Changing a minibinder against a Chloroflexota carbon monoxide dehydrogenase

Target sequence (possibly a single domain of the enzyme): MKIANHYTFTAPRERIWPLIYDPAALAGLIPGCEKLEQVSPDEYRGQIQLRLPAVVGTYQTYVKLVEREEPSYCLFEGEVSGGPGSVKGTASFRLEALGEGETLMNYEGQGIISGPLGQLNSRFIEGIANTLIKQGLARLNQQAQK

Starting binder, 79 residues: SPTERALERALRQFDRDLRRVPSRETFLEAADRFLQAVGAALRKANGGDERATQRILSGLRTFIRFVAMFAWGPPFKNQ

A model of the two together, with the target as the first chain:
């Protein structure tokens, strides 16, 4: 599975970079309640417990910051597993200042999905990823306006 | 196919729900609604095979967590 897309922020790069890249956020904040423990300077590991009816479950999570070129580029690798399924892969982004007040992000992700999820159309799976990323970046853009 | 169309409708609704997410809890509620809609479509396609449906939903939950770890982490860092 592979995705690549872009997003244009209505904020300067120096405003966007600190909001995206935050090692403390990785240590404390995954949606679903359990926080990650830092196991080395760039590595986090943890267990996530979800309690809503359709999303209930326990998940093992790993994330590592593989490369950083401040203030423009990050490469992450990660893994989440729970029940019969797992996802392992990488995600990266690059920021380019377009001019006063705007920043272009190009982002890429790739991964291996194990388990029965392979029964679904790959375009649907990629659509889920693009939807989550687009809306997450839109919220980040709104936060950058404050 | 009818299943693909139902899945596409579910994804469009998920996109709409995610436009109005003020908190981590509201995000999880949107994901829950999405997975319920996907589950309904899968059950219709497989004759109500709940075990097969739940195995696929488990994979989707894991995938959503993986992507959200990168895309939704920063907006909720205080939650």
């Amino acid at each position: 599975m592979k995705i690549a897309n872009h997003y244009t922020f209505t904020a300067p790069r120096e405003r966007i970079w600190p909001l995206i890249y935050d090692p403390a956020a990785l240590a404390g904040l995954i949606p679903g309640c359990e926080k990650l423990e830092q196991v080395s300077p760039d590595e986090y590991r943890g267990q996530i417990q979800l309690r809503l009816p359709a999303v209930v479950g326990t998940y093992q999570t790993y994330v590592k910051l593989v490369e950083r070129e401040e203030p423009s580029y990050c490469l992450f690798e990660g893994e989440v597993s729970g029940g019969p399924g797992s996802v392992k892969g990488t995600a990266s982004f690059r920021l380019e200042a377009l001019g006063e007040g705007e920043t272009l992000m190009n982002y890429e992700g790739q991964g291996i999905i194990s388990g029965p999820l392979g029964q679904l159309n790959s375009r649907f799976i990629e659509g889920i990823a693009n939807t989550l990323i687009k809306q997450g970046l839109a919220r980040l853009n709104q936060q950058a306006q404050k | 196919s009818p299943t693909e169309r139902a899945l596409e409708r579910a994804l469009r609704q998920f996109d709409r729900d995610l436009r109005r997410v003020p908190s981590r809890e509201t995000f999880l509620e949107a994901a829950d609604r999405f997975l319920q809609a996907v589950g309904a479509a899968l059950r219709k396609a497989n004759g109500g095979d709940e075990r097969a449906t739940q195995r696929i939903l488990s994979g989707l939950r894991t995938f959503i967590r993986f992507v959200a770890m990168f895309a939704w982490g920063p907006p909720f860092k205080n939650q």

The site was a largely hydrophobic surface formed by the target's helices, strands and loops. The binder laid its third helix between the strands and a helix running through target Phe124 to Arg139, with its other two helices alongside. Every structure here was predicted, and every verdict on binding was computed from those models rather than measured. Each round started from the baseline, the best design up to that point. Changed residues are the binder's, and their contact partners are the target's.

Round 1 was D15Y/S58M/V67L. Asp15 had touched Thr131 and hydrogen-bonded to Gln135, Ser58 had rested on Pro84, and Val67 had sat against Ala129, Leu132 and Ile133. Carrying these changes, the binder was predicted to bind far worse than the baseline. No reliable placement emerged. Losing the hydrogen bond or crowding the space around Val67 could have been responsible.

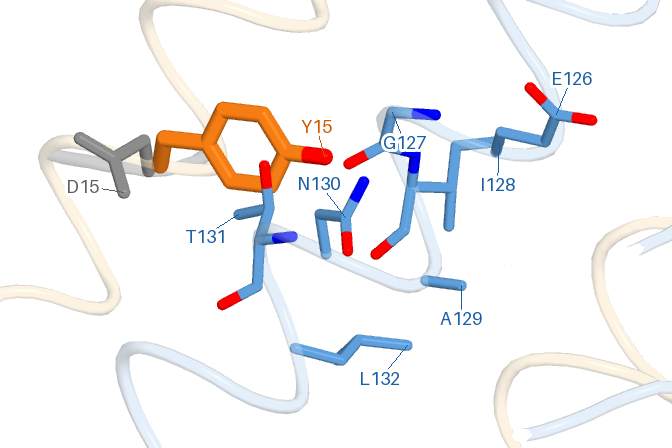
D15Y overlaid on the earlier pose near target Gly127, Asn130 and Thr131, with the old side chain gray, the new one orange and target residues blue. Dashes in these pictures mark polar contacts in a single prediction; the text counts only contacts that most of the models share.

Round 2 tried F34L, where Phe34 had contacted Phe124 and Ile128. Predicted affinity was lowered relative to the baseline. Leucine kept Ile128 but lost Phe124, suggesting that the ring's reach and aromatic packing mattered.

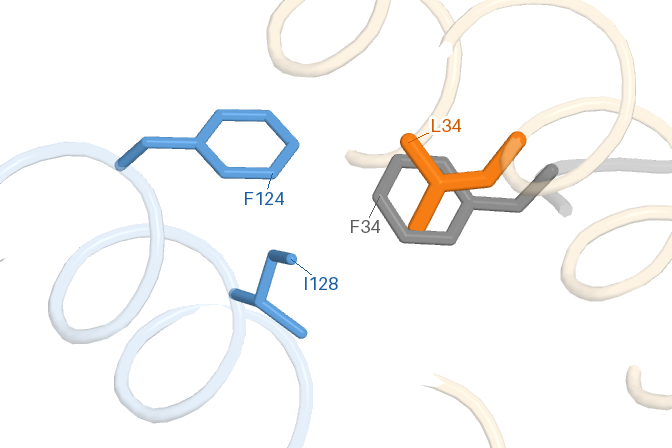
F34L beside target Phe124 and Ile128.

Round 3 combined R24M/G59S/L60Y. Arg24 had leaned on Pro31, Gly59 had grazed Leu117, and Leu60 had packed against Leu117 and Leu120. This variant was a far worse binder than the baseline in the prediction. The pose shifted: Met24 found no stable partner, Ser59 brushed Leu120, and Tyr60 met Leu120 and Phe124 while hydrogen-bonding to the Asn121 backbone. The larger side chains at 59 and 60 may not have fitted the original arrangement.

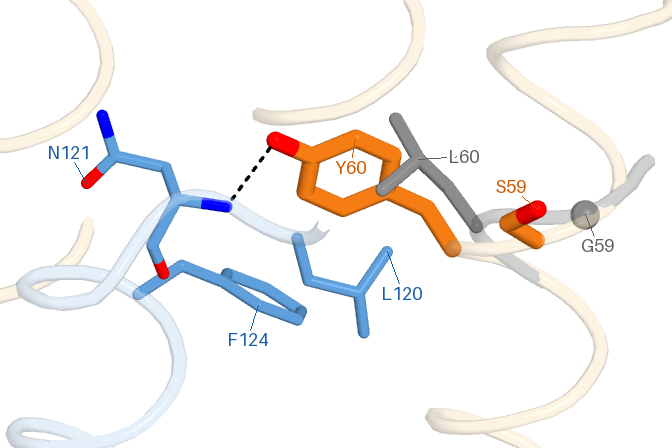
L60Y and G59S near target Leu120, Asn121 and Phe124, with the old binder overlaid on the new pose.

Round 4 was E4D/F34E/F76Y. Glu4 had only skimmed Asn121, Phe34 had covered Phe124 and Ile128, and the binder's Phe76 had lain on Arg139. With these changes, modelled binding was far worse than the baseline's, and the complex could not be placed with confidence. A carboxylate against greasy residues made F34E my main suspect, though it was not tested alone.

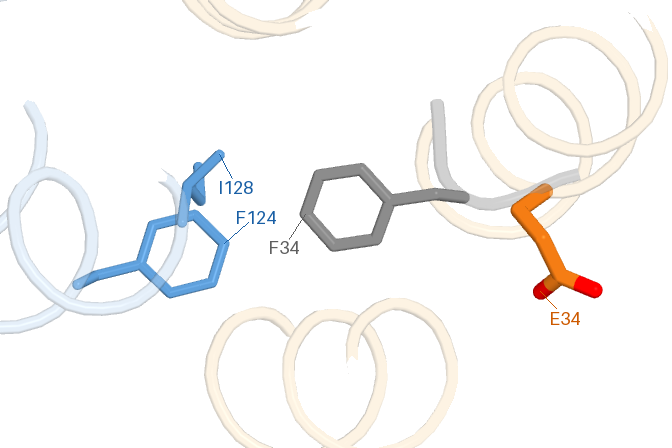
F34E overlaid on the earlier pose beside target Phe124 and Ile128.

Consider F14M, round 5, at a phenylalanine that had touched Leu132. Predicted affinity was neither raised nor lowered appreciably. Methionine reached the same leucine, so a flexible hydrophobic chain apparently served as well as a ring. The baseline kept Phe14.

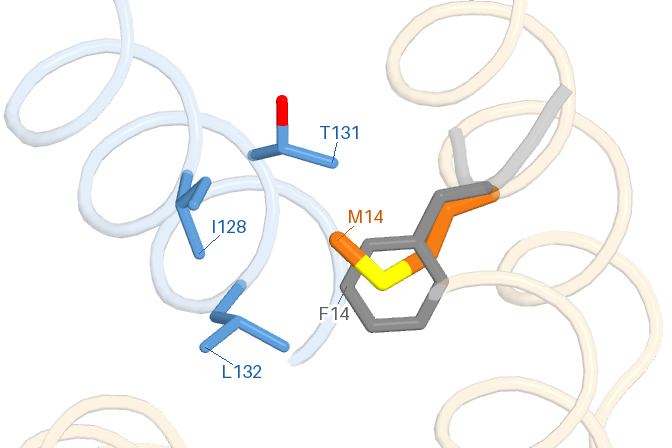
F14M near target Ile128, Thr131 and Leu132.

Round 6 made P75L, where Pro75 had rested against Arg139. The variant was a better predicted binder than the baseline. Leucine held that contact and added Leu140, probably because its longer, branched side chain covered more nonpolar surface. P75L was carried forward.

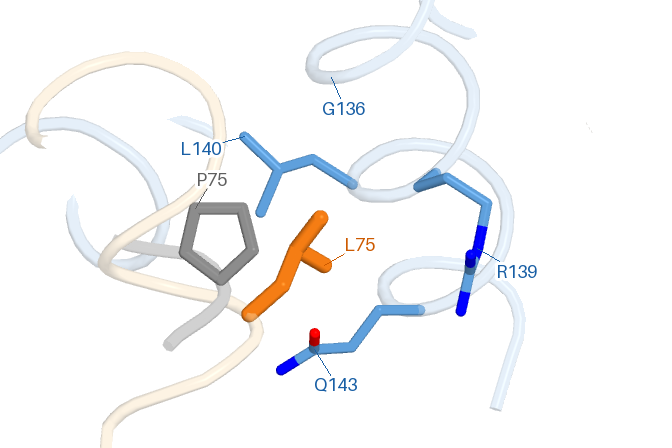
P75L among target Gly136, Arg139, Leu140 and Gln143.

Round 7 tried S58Q. In the new baseline, Ser58 touched Val55 and hydrogen-bonded to Tyr59. Carrying glutamine, the binder was expected to bind about like the baseline. Gln58 traded those partners for Pro84, seemingly an even exchange, and was not kept.

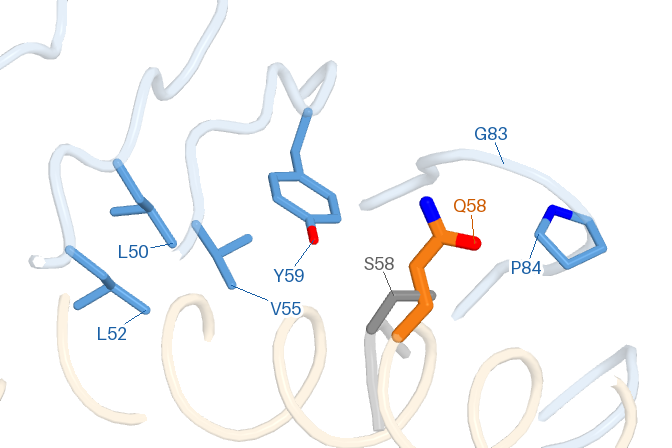
S58Q near target Val55, Tyr59 and Pro84.

Round 8 put S58K at the same serine beside Val55 and Tyr59. Computed affinity stayed about level. Lysine lay along Leu50, Val55 and Tyr59 without the hydrogen bond, which suggested that this position accepted quite different polar side chains. Serine stayed.

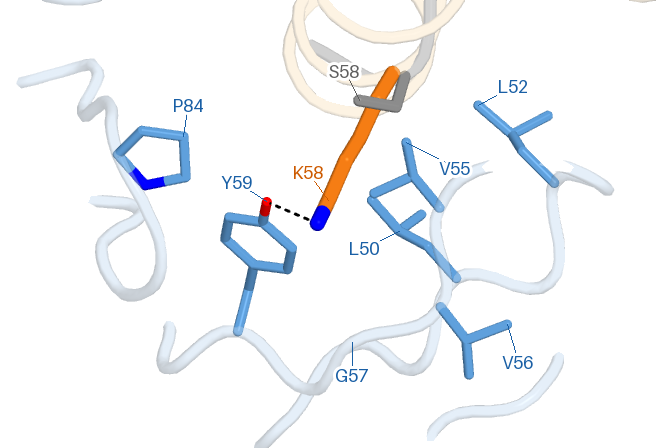
S58K near target Leu50, Val55 and Tyr59.

Round 9 was L11F/V38W/T62F. Leu11 had nestled against Phe124, Gly127, Ile128 and Thr131, Val38 had hardly reached Phe124, and Thr62 had contacted Tyr59 and Val80. The variant was predicted to be a far worse binder than the baseline. Phe11 lost Phe124 while Trp38 picked it up, and Phe62 exchanged Tyr59 for Ile48. Together the rings may have been too bulky for closely fitted helices.

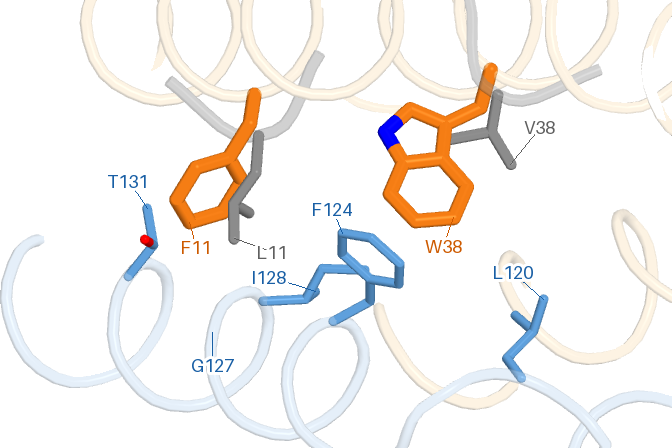
L11F and V38W around target Phe124, Gly127, Ile128 and Thr131.

Round 10 brought L11A/F27V/F66W. Leu11 had filled that same patch, Phe27 had touched Leu132, and Phe66 had lain over Gly78 and Val80. Carrying these, the binder was modelled as binding far worse than the baseline. Ala11 scarcely reached the target and Val27 lost steady contact, although Trp66 spread onto Glu79, Val87 and Lys88. The smaller side chains probably left gaps that broader coverage of the strands could not offset.

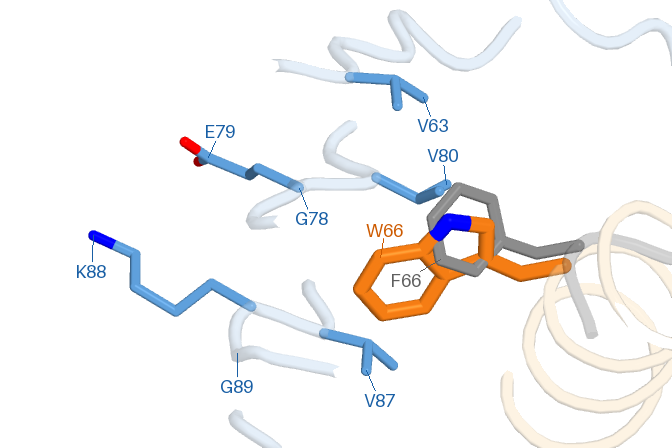
F66W over target Gly78, Glu79, Val80, Val87 and Lys88.

Consider V38Y/L60Y/W72I, round 11. Val38 had grazed Phe124, and Leu60 had sat among Leu117, Leu120 and Ile128. Trp72 had packed along Gln135, Gly136 and Arg139 and hydrogen-bonded to the Leu132 backbone. Predicted affinity fell below the baseline's. The pose moved, with Tyr38 lacking a steady partner and Tyr60 making its round 3 contacts again. Ile72 touched only Leu132 and had no ring NH to donate. Both designs containing L60Y shifted, which pointed toward that tyrosine without isolating it.

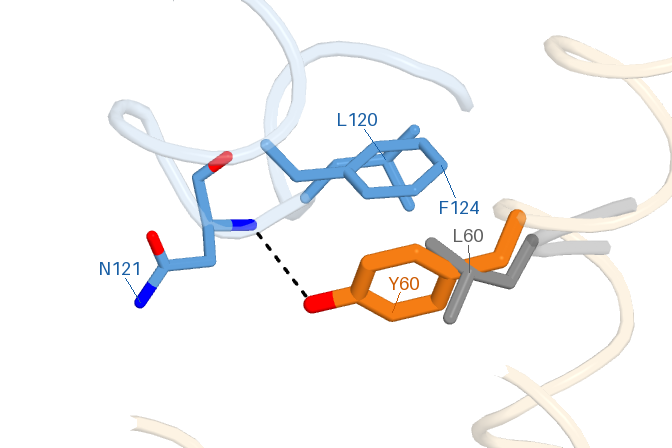
L60Y near target Leu120, Asn121 and Phe124, with the old binder overlaid on the new pose.

Round 12 was L7Q/R61L/M69I. Leu7 had touched Phe124, Arg61 had only brushed Leu50 and Leu52, and Met69 had contacted Leu29 and Leu36. This variant was a better binder than the baseline in the model. Gln7 retained Phe124, Leu61 settled on Val55 and Tyr59, and Ile69 moved to Ile30 and Val63. Replacing a charge with leucine in such nonpolar surroundings was a plausible reason, though the credit could not be divided. All three were carried forward.

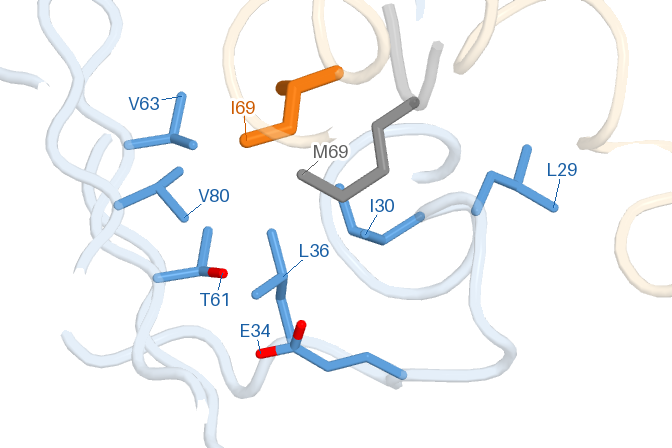
M69I near target Leu29, Ile30, Leu36 and Val63.

Round 13 combined L11E/Q54M/I56E. Leu11 had packed on the stretch from Phe124 to Thr131, Gln54 had hydrogen-bonded to the Ala54 backbone, and Ile56 had touched Leu120. With these changes, the binder was predicted to bind far worse than the baseline. No trustworthy pose was found. The likely cost was putting negative charges on hydrophobic contacts while also giving up a hydrogen bond.

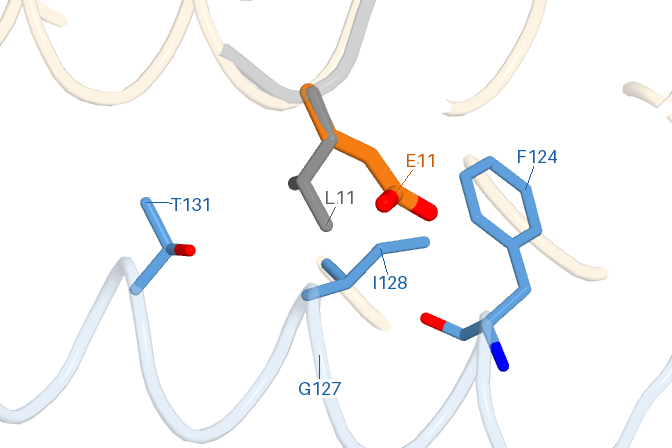
L11E overlaid on the earlier pose near target Phe124, Gly127, Ile128 and Thr131.

Round 14 made P22E/R65I/K77Y. Pro22 had skimmed Arg139. Arg65 had formed a salt bridge with Glu34 and a hydrogen bond with Thr61, and Lys77 had paired with Asp22 while touching Ala25 and Leu29. Computed affinity rose relative to the baseline. Glu22 still made little contact, Ile65 packed on Tyr59 and Val80, and Tyr77 lay on Ala24 and Ala25. Nonpolar packing may have been worth more here than the lost salt bridges. The whole set joined the baseline.

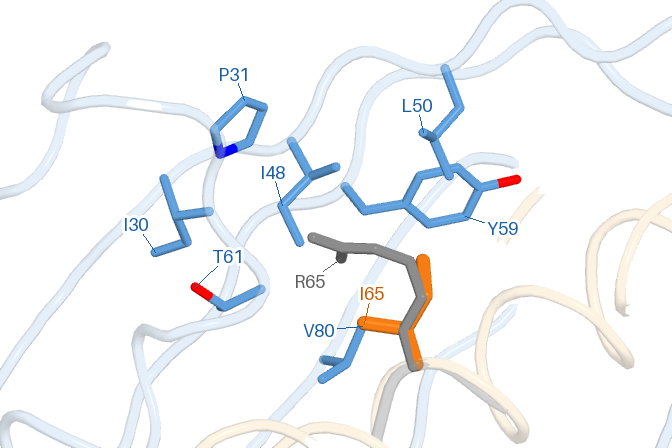
R65I among target Ile48, Tyr59, Thr61 and Val80.

Round 15 tried R20W, at an arginine that had just grazed Arg139. The variant was predicted to be about as good a binder as the baseline. Tryptophan made equally little contact, so the position probably lay too far out to matter. It was not kept.

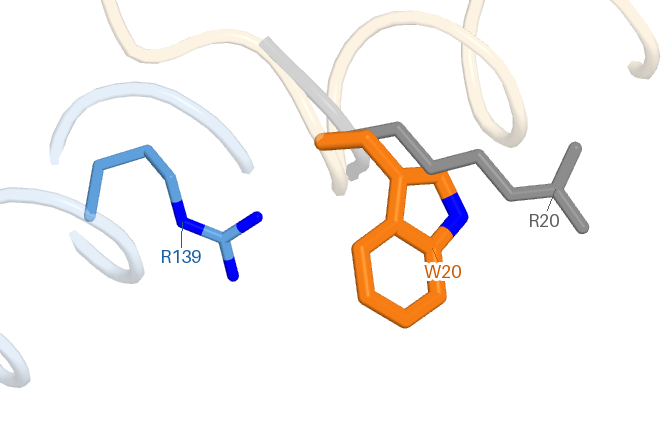
R20W near target Arg139.

Round 16 was L28F/D32Y/F66I. Leu28 had touched Leu50, and Asp32 had contacted Leu52 and Pro53 while hydrogen-bonding to the Ala54 backbone. Phe66 had covered Gly78 through Val80 and Val87 through Gly89. Carrying these changes, the binder was expected to bind far worse than the baseline. Phe28 and Tyr32 kept their packing partners, but the Ala54 hydrogen bonds from position 32 and from the binder's Gln54 disappeared. Ile66 no longer reached Lys88 or Gly89. Either loss could have contributed.

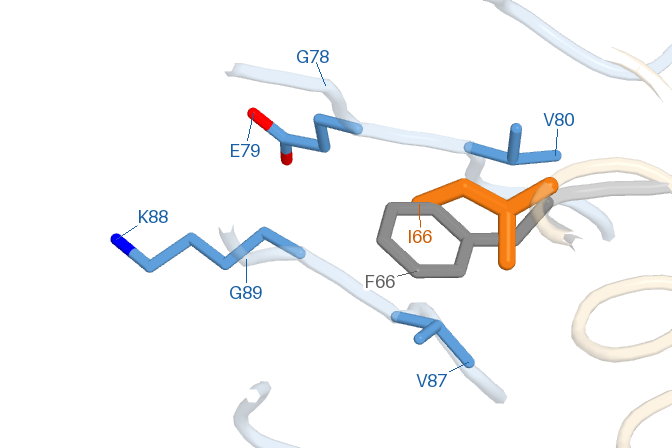
F66I over target Gly78, Val80, Val87, Lys88 and Gly89.

The best design overall came from round 14 and carried L7Q/P22E/R61L/R65I/M69I/P75L/K77Y. It had a confidently modelled interface and was predicted to bind far better than the start.

Final binder: SPTERAQERALRQFDRDLRRVESRETFLEAADRFLQAVGAALRKANGGDERATQRILSGLLTFIIFVAIFAWGPLFYNQ

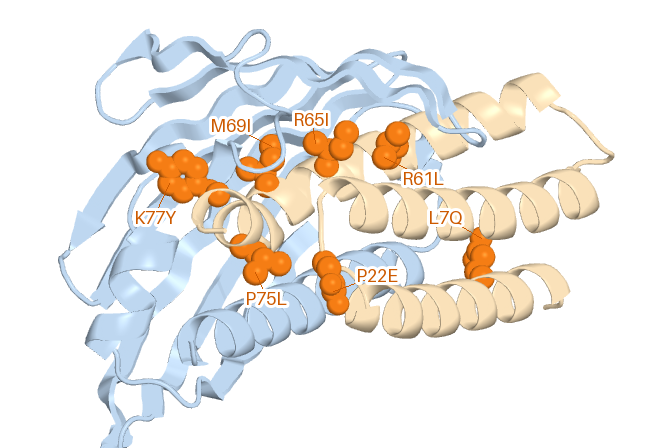
The whole final complex, with the target pale blue, the binder pale orange and side chains differing from the start as orange spheres.

For this target, the predictions favored well-fitted hydrophobic side chains, above all along the binder's third helix. Binder Phe63, never varied, sat in a pocket including target Val87, Leu117 and Ile125, and binder Phe66 lay across the glycine-containing strands. Branched aliphatic residues at binder positions 61, 65 and 69, with tyrosine at 77, arrived in favorable combinations. The clearest individual preferences were leucine at 75, reaching target Leu140, and phenylalanine at 34, against target Phe124 and Ile128.

The models also supported keeping binder Leu11 and Leu60, along with the hydrogen bonds from binder Asp15, Asp32, Gln54 and Trp72, although those positions changed only in groups. Binder position 14 accepted methionine, 58 accepted glutamine or lysine, and 20 accepted tryptophan. The predictions argued against acidic residues on the patch around target Leu120, Phe124 and Ile128, against shrinking the side chains that covered the target's long helix, and against forcing large rings into places where smaller residues already fitted.